The target is the putative uncharacterized protein Rv0095c from Mycobacterium tuberculosis.

Target sequence: MLANSREELVEVFDALDADLDRLDEVSFEVLSTPERLRSLERLECLARRLPAAQHTLINQLDTQASEEELGGTLCCALANRLRITKPEAGRRSAEAKP

Starting nanobody, numbered sequentially along the chain: QVQLQESGGGLVQPGGSLRLSCAASGFRIRHAIMSWVRQAPGEGREWVSYIEVADGDIYYADSVKGRFTIARDNVKNTLYLLMDSLKSDDTAVYYCARIYPNLFSDDPRGARAVWGQGTQVTVSS

The predicted pose of the binder on its target:
């Protein structure tokens, strides 16, 4: 897909919320040790996919937003909004560059 | 399913205290924005307090600042509202809510939410 409507974006985030709620409530008691290890591996892979969306958003903010819109520099805006340190905001900003 | 069940309401005299509880199921409250909202007879809903995810910020309406305390118990998956120095104006049905962030506004009070059934608090002599 080349473009999404605002409604489609809301649906994506709502679906993620719903799946994470279900994950919070599952029990792994029925799984064997190898199955639990594979489950952990899968969660790690999923977690590594989130930075791609973050990098896209950060790059768009870096190229399209003014400091007035951000309330400061990009690094400061990211640190404040995401509640992370300025060094971490710097790292994420650097990683988002093409 | 996301479900919320309030309890702990009752009749108290002015100056009294109550602790409301909201038992959550279908999600972990530490991963959600949680809120208390109240509705007095014949009135619209008034937000009371909300708490951001995890160790995030806590907000109170001016009418309850210094008297009410919102708190989470992540082990019991239960949200609390500790109400002190109750006044007749605090008489209302109190609702617990789970707030879903809105991409288009920073104000969580207008965001989509799942509500409990409510618990009645009555403050009278």
């Amino acid at each position: 897909m080349l473009a999404n409507s605002r409604e489609e974006l809301v649906e994506v985030f709502d679906a993620l919320d719903a799946d994470l709620d279900r994950l919070d409530e599952v029990s792994f008691e029925v799984l064997s040790t190898p199955e639990r290890l594979r489950s952990l591996e899968r969660l790690e892979c999923l977690a590594r996919r989130l930075p791609a969306a973050q990098h896209t958003l950060i790059n768009q903010l870096d190229t399209q937003a003014s400091e007035e819109e951000l309330g400061g520099t990009l690094c400061c805006a990211l640190a404040n909004r995401l509640r992370i340190t300025k060094p971490e905001a710097g790292r994420r900003s650097a990683e988002a560059k093409p | 399913q996301v479900q919320l069940q309030e309890s702990g309401g009752g009749l108290v005299q002015p100056g009294g205290s109550l602790r409301l509880s909201c038992a959550a199921s279908g999600f972990r409250i530490r991963h959600a924005i949680m809120s208390w909202v109240r509705q007095a007879p014949g009135e619209g809903r008034e937000w009371v307090s909300y708490i951001e995810v995890a160790d995030g910020d806590i907000y109170y309406a001016d009418s309850v600042k210094g008297r009410f305390t919102i708190a989470r118990d992540n082990v019991k998956n239960t949200l609390y509202l500790l109400m002190d120095s109750l006044k007749s104006d605090d008489t209302a049905v109190y609702y617990c809510a789970r707030i879903y962030p809105n991409l288009f506004s920073d104000d969580p009070r207008g965001a989509r939410a799942v509500w409990g059934q409510g618990t009645q608090v009555t403050v009278s002599s």

All structures and binding outcomes here come from computed models of the complex, not from measurements.

What happens with the substitutions S105T and A111G, at two binder CDR3 positions that make no lasting contact with the target?

Prediction: Binding is essentially unchanged in the model. Neither new residue engages the target, and the starting design remains the parent sequence.

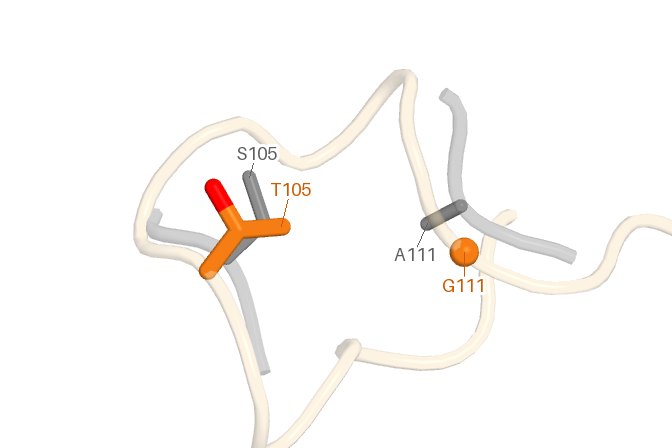
S105T and A111G, with old side chains gray and new ones orange; target residues, blue in close-ups, are too distant to appear. Dashes in these pictures mark polar contacts in a single prediction; the text counts only contacts that most of the models share.

Binder L103 rests against target L9, V10 and F13, and binder F104 against target R6 and V10. What do L103F and F104W do?

Prediction: The modelled interaction gets weaker, and both are dropped. The larger side chains reach the same residues, suggesting that this mostly hydrophobic patch has little use for extra bulk.

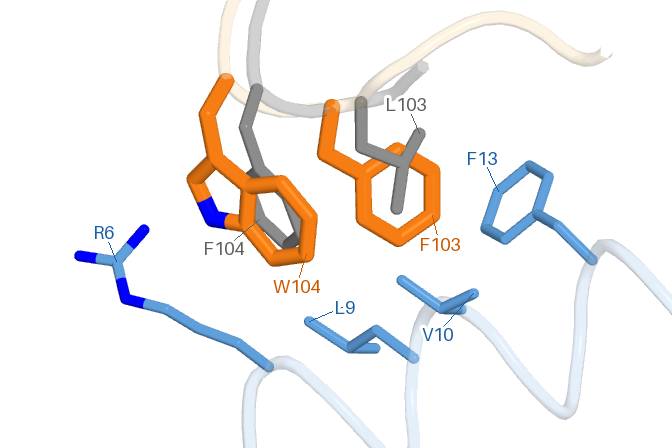
L103F and F104W beside target R6, L9, V10 and F13.

What if the same two residues on that patch are changed by L103Y and F104D?

Prediction: Computed binding is slightly reduced, so the parent sequence stays. Y103 keeps target L9 and V10 but loses F13, D104 finds no steady partner, and binder D106 loses its salt bridge to target R81. New backbone hydrogen bonds from binder G26 and F27 to target E25 may partly compensate.

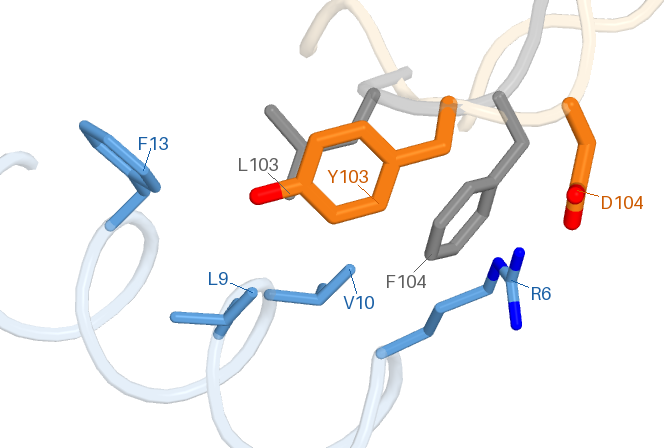
L103Y and F104D with target R6, L9, V10 and F13.

Binder H31 hydrogen-bonds to target D24, F104 covers target R6 and V10, and binder R112 forms a salt bridge with target D14. How do H31N, F104Q and R112H fare?

Prediction: The trio is expected to diminish binding greatly and is discarded. The nanobody cannot be placed reliably, perhaps because three separate attachment points change at once.

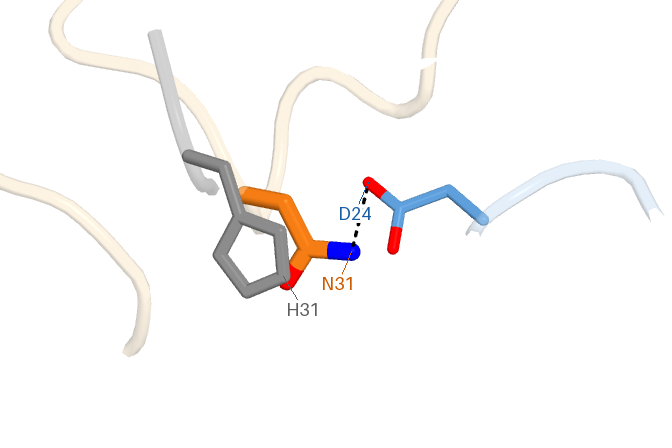
H31N near target D24.

With binder L103 and F104 lying along the target helix from R6 to F13, what follows from L103F and F104E?

Prediction: Modelled binding is reduced, and neither is kept. F103 retains the leucine's partners, while E104 forms a salt bridge with target R6 but leaves V10. A charge pair may be a poor exchange for nonpolar packing, though L103F could share the blame.

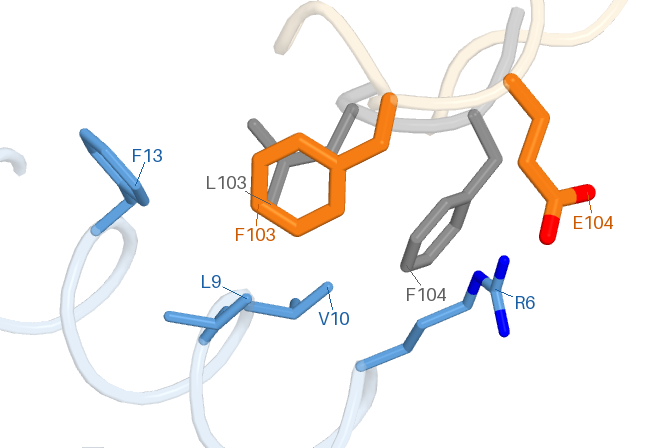
L103F and F104E alongside target R6, L9, V10 and F13.

Binder D57 forms a salt bridge with target R83, and F104 sits on target R6 and V10. What is the effect of D57W with F104Y?

Prediction: The modelled interaction gets slightly weaker, leaving the parent sequence in place. W57 leans on target R83 without balancing its charge, Y104 packs only against target V10, and binder L103 loses target F13. Either site could account for the decline.

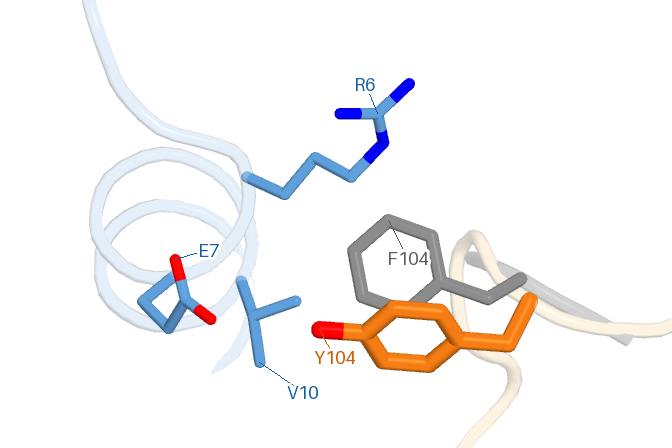
F104Y with target R6, E7 and V10.

What about N102S, L103I and G110L, where only L103 has steady target partners, namely L9, V10 and F13?

Prediction: Computed binding stays about level, and the set is not adopted. I103 touches only target F13, S102 and L110 make no steady contact, and binder D57 loses its bridge to target R83. New backbone hydrogen bonds, from binder Q1 to target E25 and binder R28 to target D24, may offset the losses.

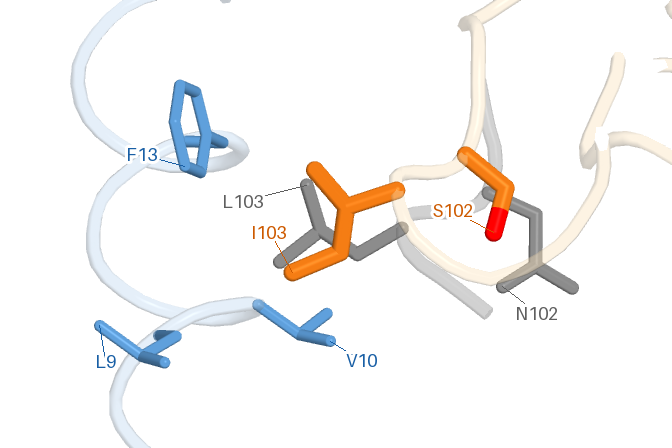
L103I and N102S with target L9, V10 and F13.

Binder R28 lies against target D24, and F104 against target R6 and V10. How does the design respond to R28H and F104N?

Prediction: The pair is expected to diminish binding and is set aside. No dependable binding geometry emerges. Removing both a positive charge near acidic residues and a ring from the hydrophobic patch is a plausible cause.

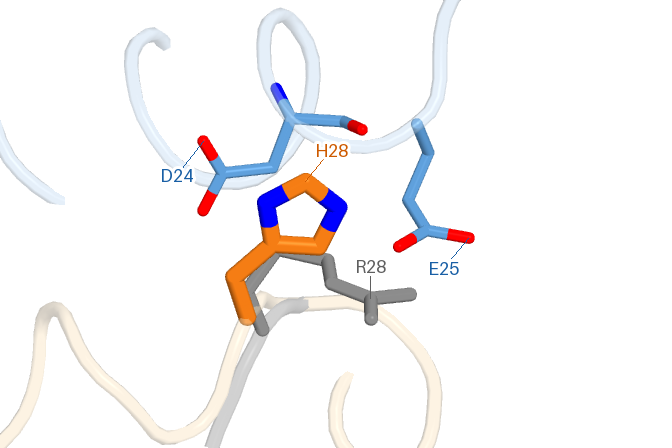
R28H near target D24 and E25.

Binder G26 only grazes target D21 and E25, and binder N102 has no steady partner. What comes of G26Y and N102S?

Prediction: Modelled binding is improved, and both substitutions enter the parent sequence. Y26 still only brushes the same residues and S102 stays unengaged, so the contacts do not explain the gain.

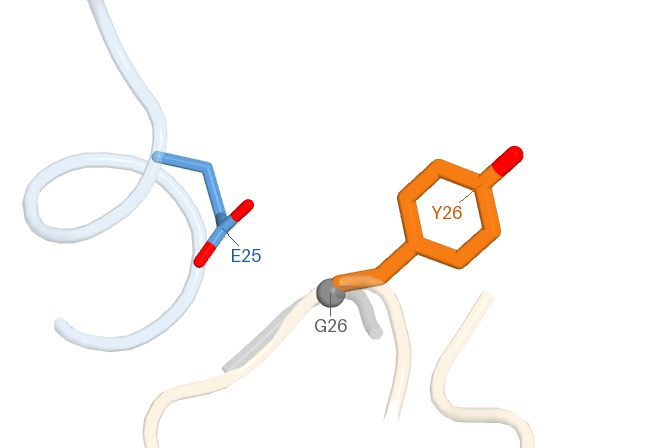
G26Y beside target E25.

Neither D55 in the binder's CDR2 nor S105 in its CDR3 holds on to the target. What do D55W and S105T bring?

Prediction: Expected binding is about the same, so the parent sequence stands. W55 settles against target R83, and binder E52 gains a salt bridge to that arginine, while T105 stays free. Added contacts evidently need not mean a better prediction.

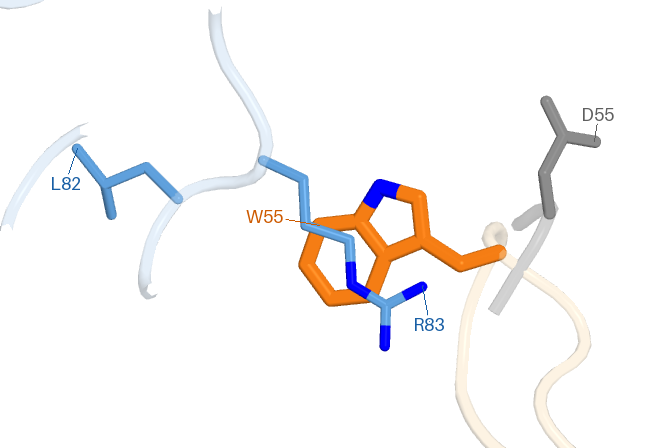
D55W with target L82 and R83.

Binder Y100 packs against target D17, whereas binder D55 and A111 have no steady partners. What results from D55W, Y100K and A111G?

Prediction: The modelled interaction hardly shifts, and this trial is not carried forward. W55 covers target L82 and R83, K100 merely skims target D14, and G111 contacts nothing steadily. A gain at position 55 may cancel a loss at 100.

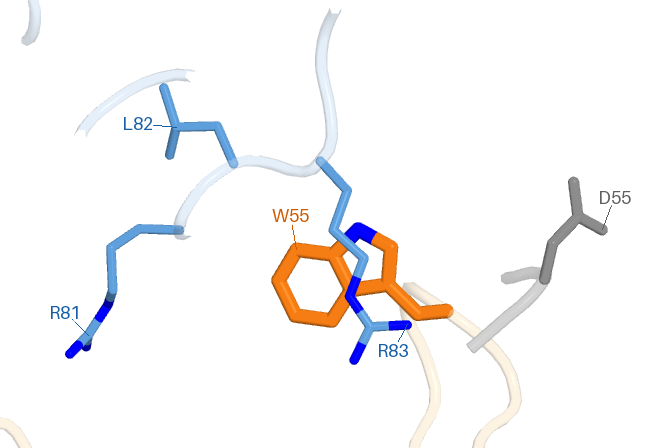
D55W beside target R81, L82 and R83.

How do D55W, P101R and S105T perform, given that none of the three original residues steadily touches the target?

Prediction: The modelled interaction gets stronger, and all three join the parent sequence. W55 lies against target L82 and R83 and hydrogen-bonds to the L82 backbone. Only P101R separates this trial from the neutral D55W and S105T pair, yet R101, like T105, has no steady contact. Replacing proline may relax CDR3, or the added positive charge may suit the acidic target helix.

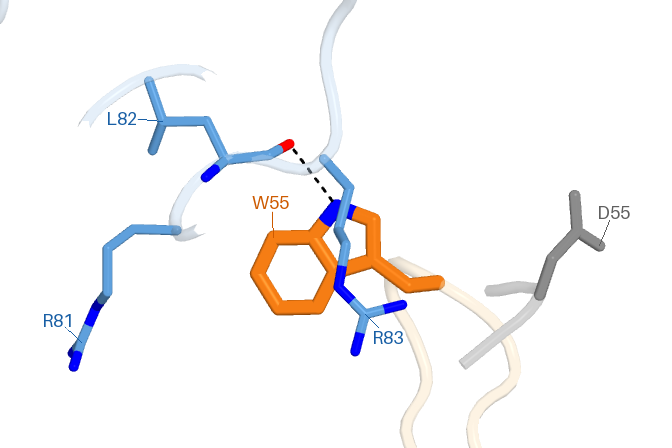
D55W with target R81, L82 and R83.

Binder E52 and G110 also lack lasting target contacts. What happens with E52D and G110K?

Prediction: Together they are expected to boost binding slightly, and both are kept in the parent sequence. Neither new residue engages the target, so the contacts offer no explanation.

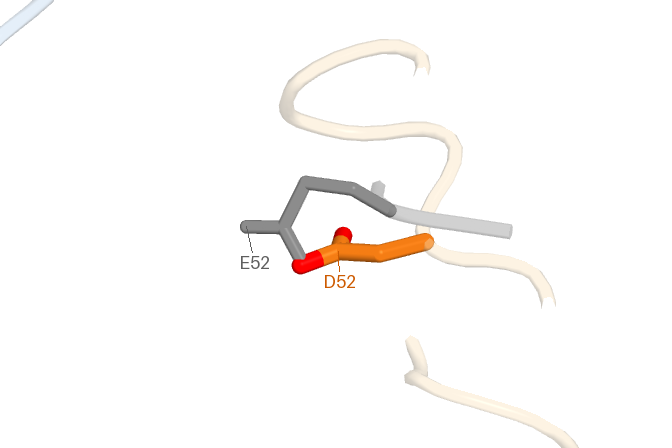
E52D, with no target residue near enough to draw.

Binder R28 now touches target D24 and forms a salt bridge with E25, binder R30 grazes target D24, and F104 rests on target R6 and V10. What do R28K, R30Y and F104Y do?

Prediction: Computed binding is sharply reduced, and the set is rejected. K28 preserves the arginine's contacts, Y30 has none, and Y104 keeps its packing while hydrogen-bonding to the target R6 backbone. Binder F27 gains a backbone hydrogen bond to target E25, but binder Y100 leaves target D17. These modest shifts do not readily explain so large a drop.

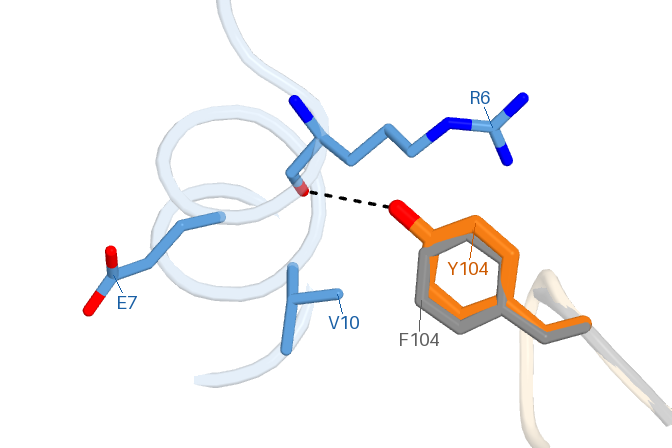
F104Y near target R6, E7 and V10.

Binder Y26 brushes target D21 and E25, binder W55 covers target L82 and R83 with a backbone hydrogen bond to the latter, and Y100 meets target D17. What follows from Y26G, W55N and Y100G?

Prediction: The modelled interaction gets far weaker, so the parent sequence keeps all three rings. G26 still grazes the same residues, N55 touches only target R83, and G100 has no partner. Binder R30 gains a salt bridge to target D24 as binder R28 loses its own to target E25. Lost packing and more flexible loops are likely contributors.

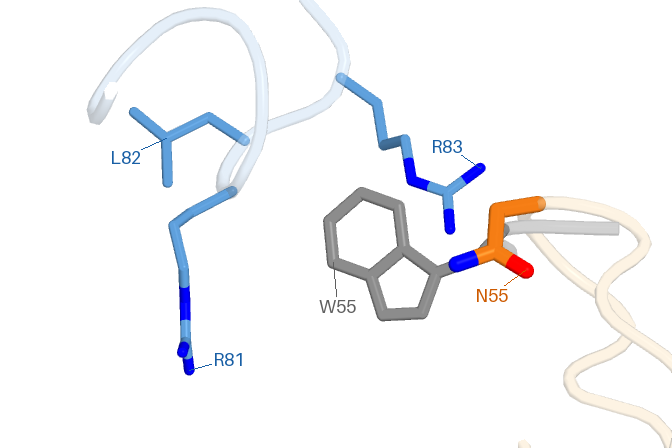
W55N with target R81, L82 and R83.

What is the effect of A54E and Y100K, when binder A54 has no steady contact and Y100 lies against target D17?

Prediction: Binding is computed to be roughly unchanged, and neither is adopted. E54 stays free and K100 barely reaches target D14. Binder R28 loses its bridge to target E25, H31 its hydrogen bond to target D24, and W55 its packing against target L82. Lysine's charge near the acidic helix might compensate.

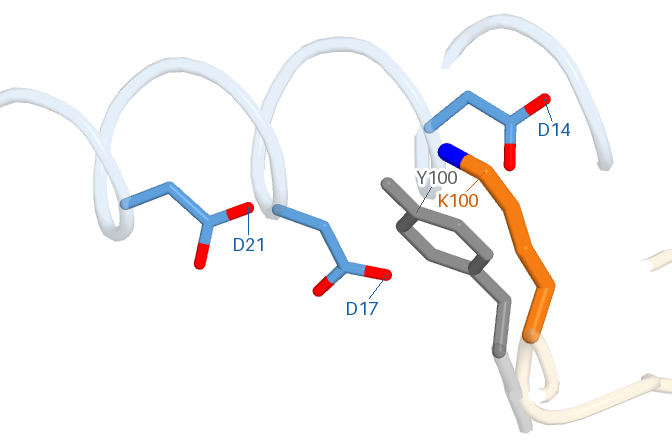
Y100K among target D14, D17 and D21.

Binder F27 rests on target D21, and F104 on target R6 and V10. How do F27H and F104D fare?

Prediction: They are expected to diminish binding greatly and are dropped. H27 keeps target D21 and adds a backbone hydrogen bond to E25, while D104 forms a salt bridge with target R6 but abandons V10. At target D24, a salt bridge from binder R30 appears and the hydrogen bond from H31 goes. Lost hydrophobic packing may contribute, although F104D cost much less in its earlier setting.

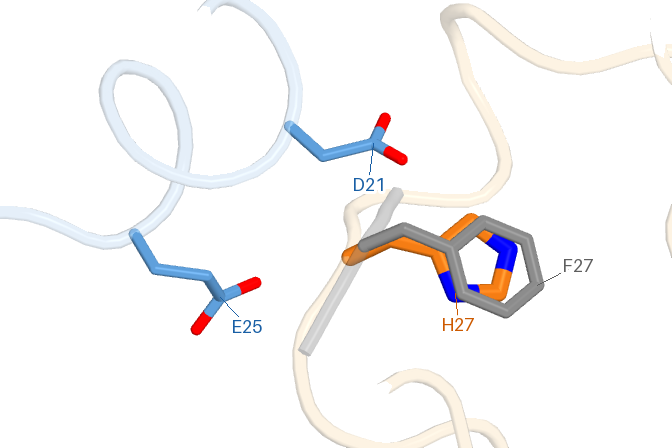
F27H beside target D21 and E25.

What do Y26G and W55N do by themselves, with Y26 skimming target D21 and E25 and W55 holding target L82 and R83?

Prediction: Modelled binding is reduced, and the parent sequence is retained. G26 keeps the faint contacts, N55 touches only target R83, and binder R28 loses its bridge to target E25. The decline is smaller than with Y100G included, suggesting that glycine at position 100 carries its own cost, even though lysine there seems tolerated.

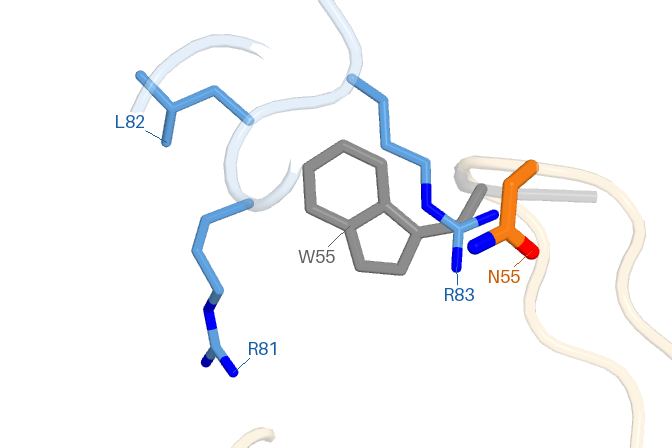
W55N near target R81, L82 and R83.

The best design overall carries G26Y, E52D, D55W, P101R, N102S, S105T and G110K. Its predicted binding is much improved over the start, with moderate confidence in the modelled interface.

Final sequence: QVQLQESGGGLVQPGGSLRLSCAASYFRIRHAIMSWVRQAPGEGREWVSYIDVAWGDIYYADSVKGRFTIARDNVKNTLYLLMDSLKSDDTAVYYCARIYRSLFTDDPRKARAVWGQGTQVTVSS

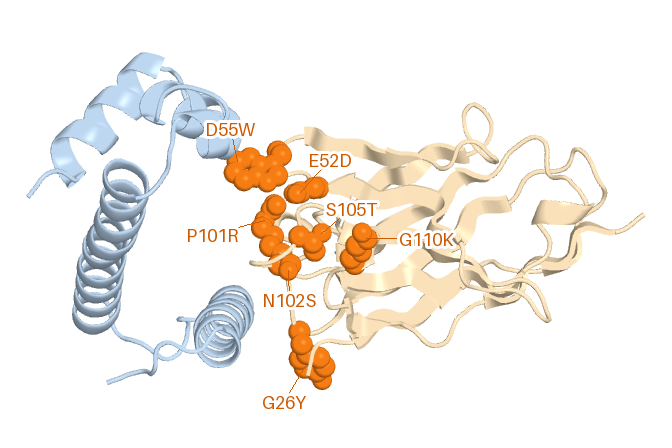
The final complex, with the target pale blue, the binder pale orange and side chains that differ from the start as orange spheres.

What does this target want from a binder?

The predictions favor leucine at binder position 103 and phenylalanine at 104 on the patch formed by target R6, L9, V10 and F13. Along the target's acidic stretch, they favor the binder arginines R112, R98 and R28, paired with target D14, D21 and E25 respectively. Binder H31 adds a hydrogen bond to target D24, and the rings of binder Y100 and F27 rest on target D17 and D21. At target R81 and R83 the charges reverse, with acidic binder D106 and D57 as partners and W55 covering target L82 and R83. The predictions also favor binder R101 and, in combination with other substitutions, Y26, despite little or no direct contact.

They disfavor glycine at position 100, removing Y26 and W55 together, and replacing F104. Every trial that replaces F104 lowers predicted binding, even when a salt bridge forms instead, though each also changes at least one other residue.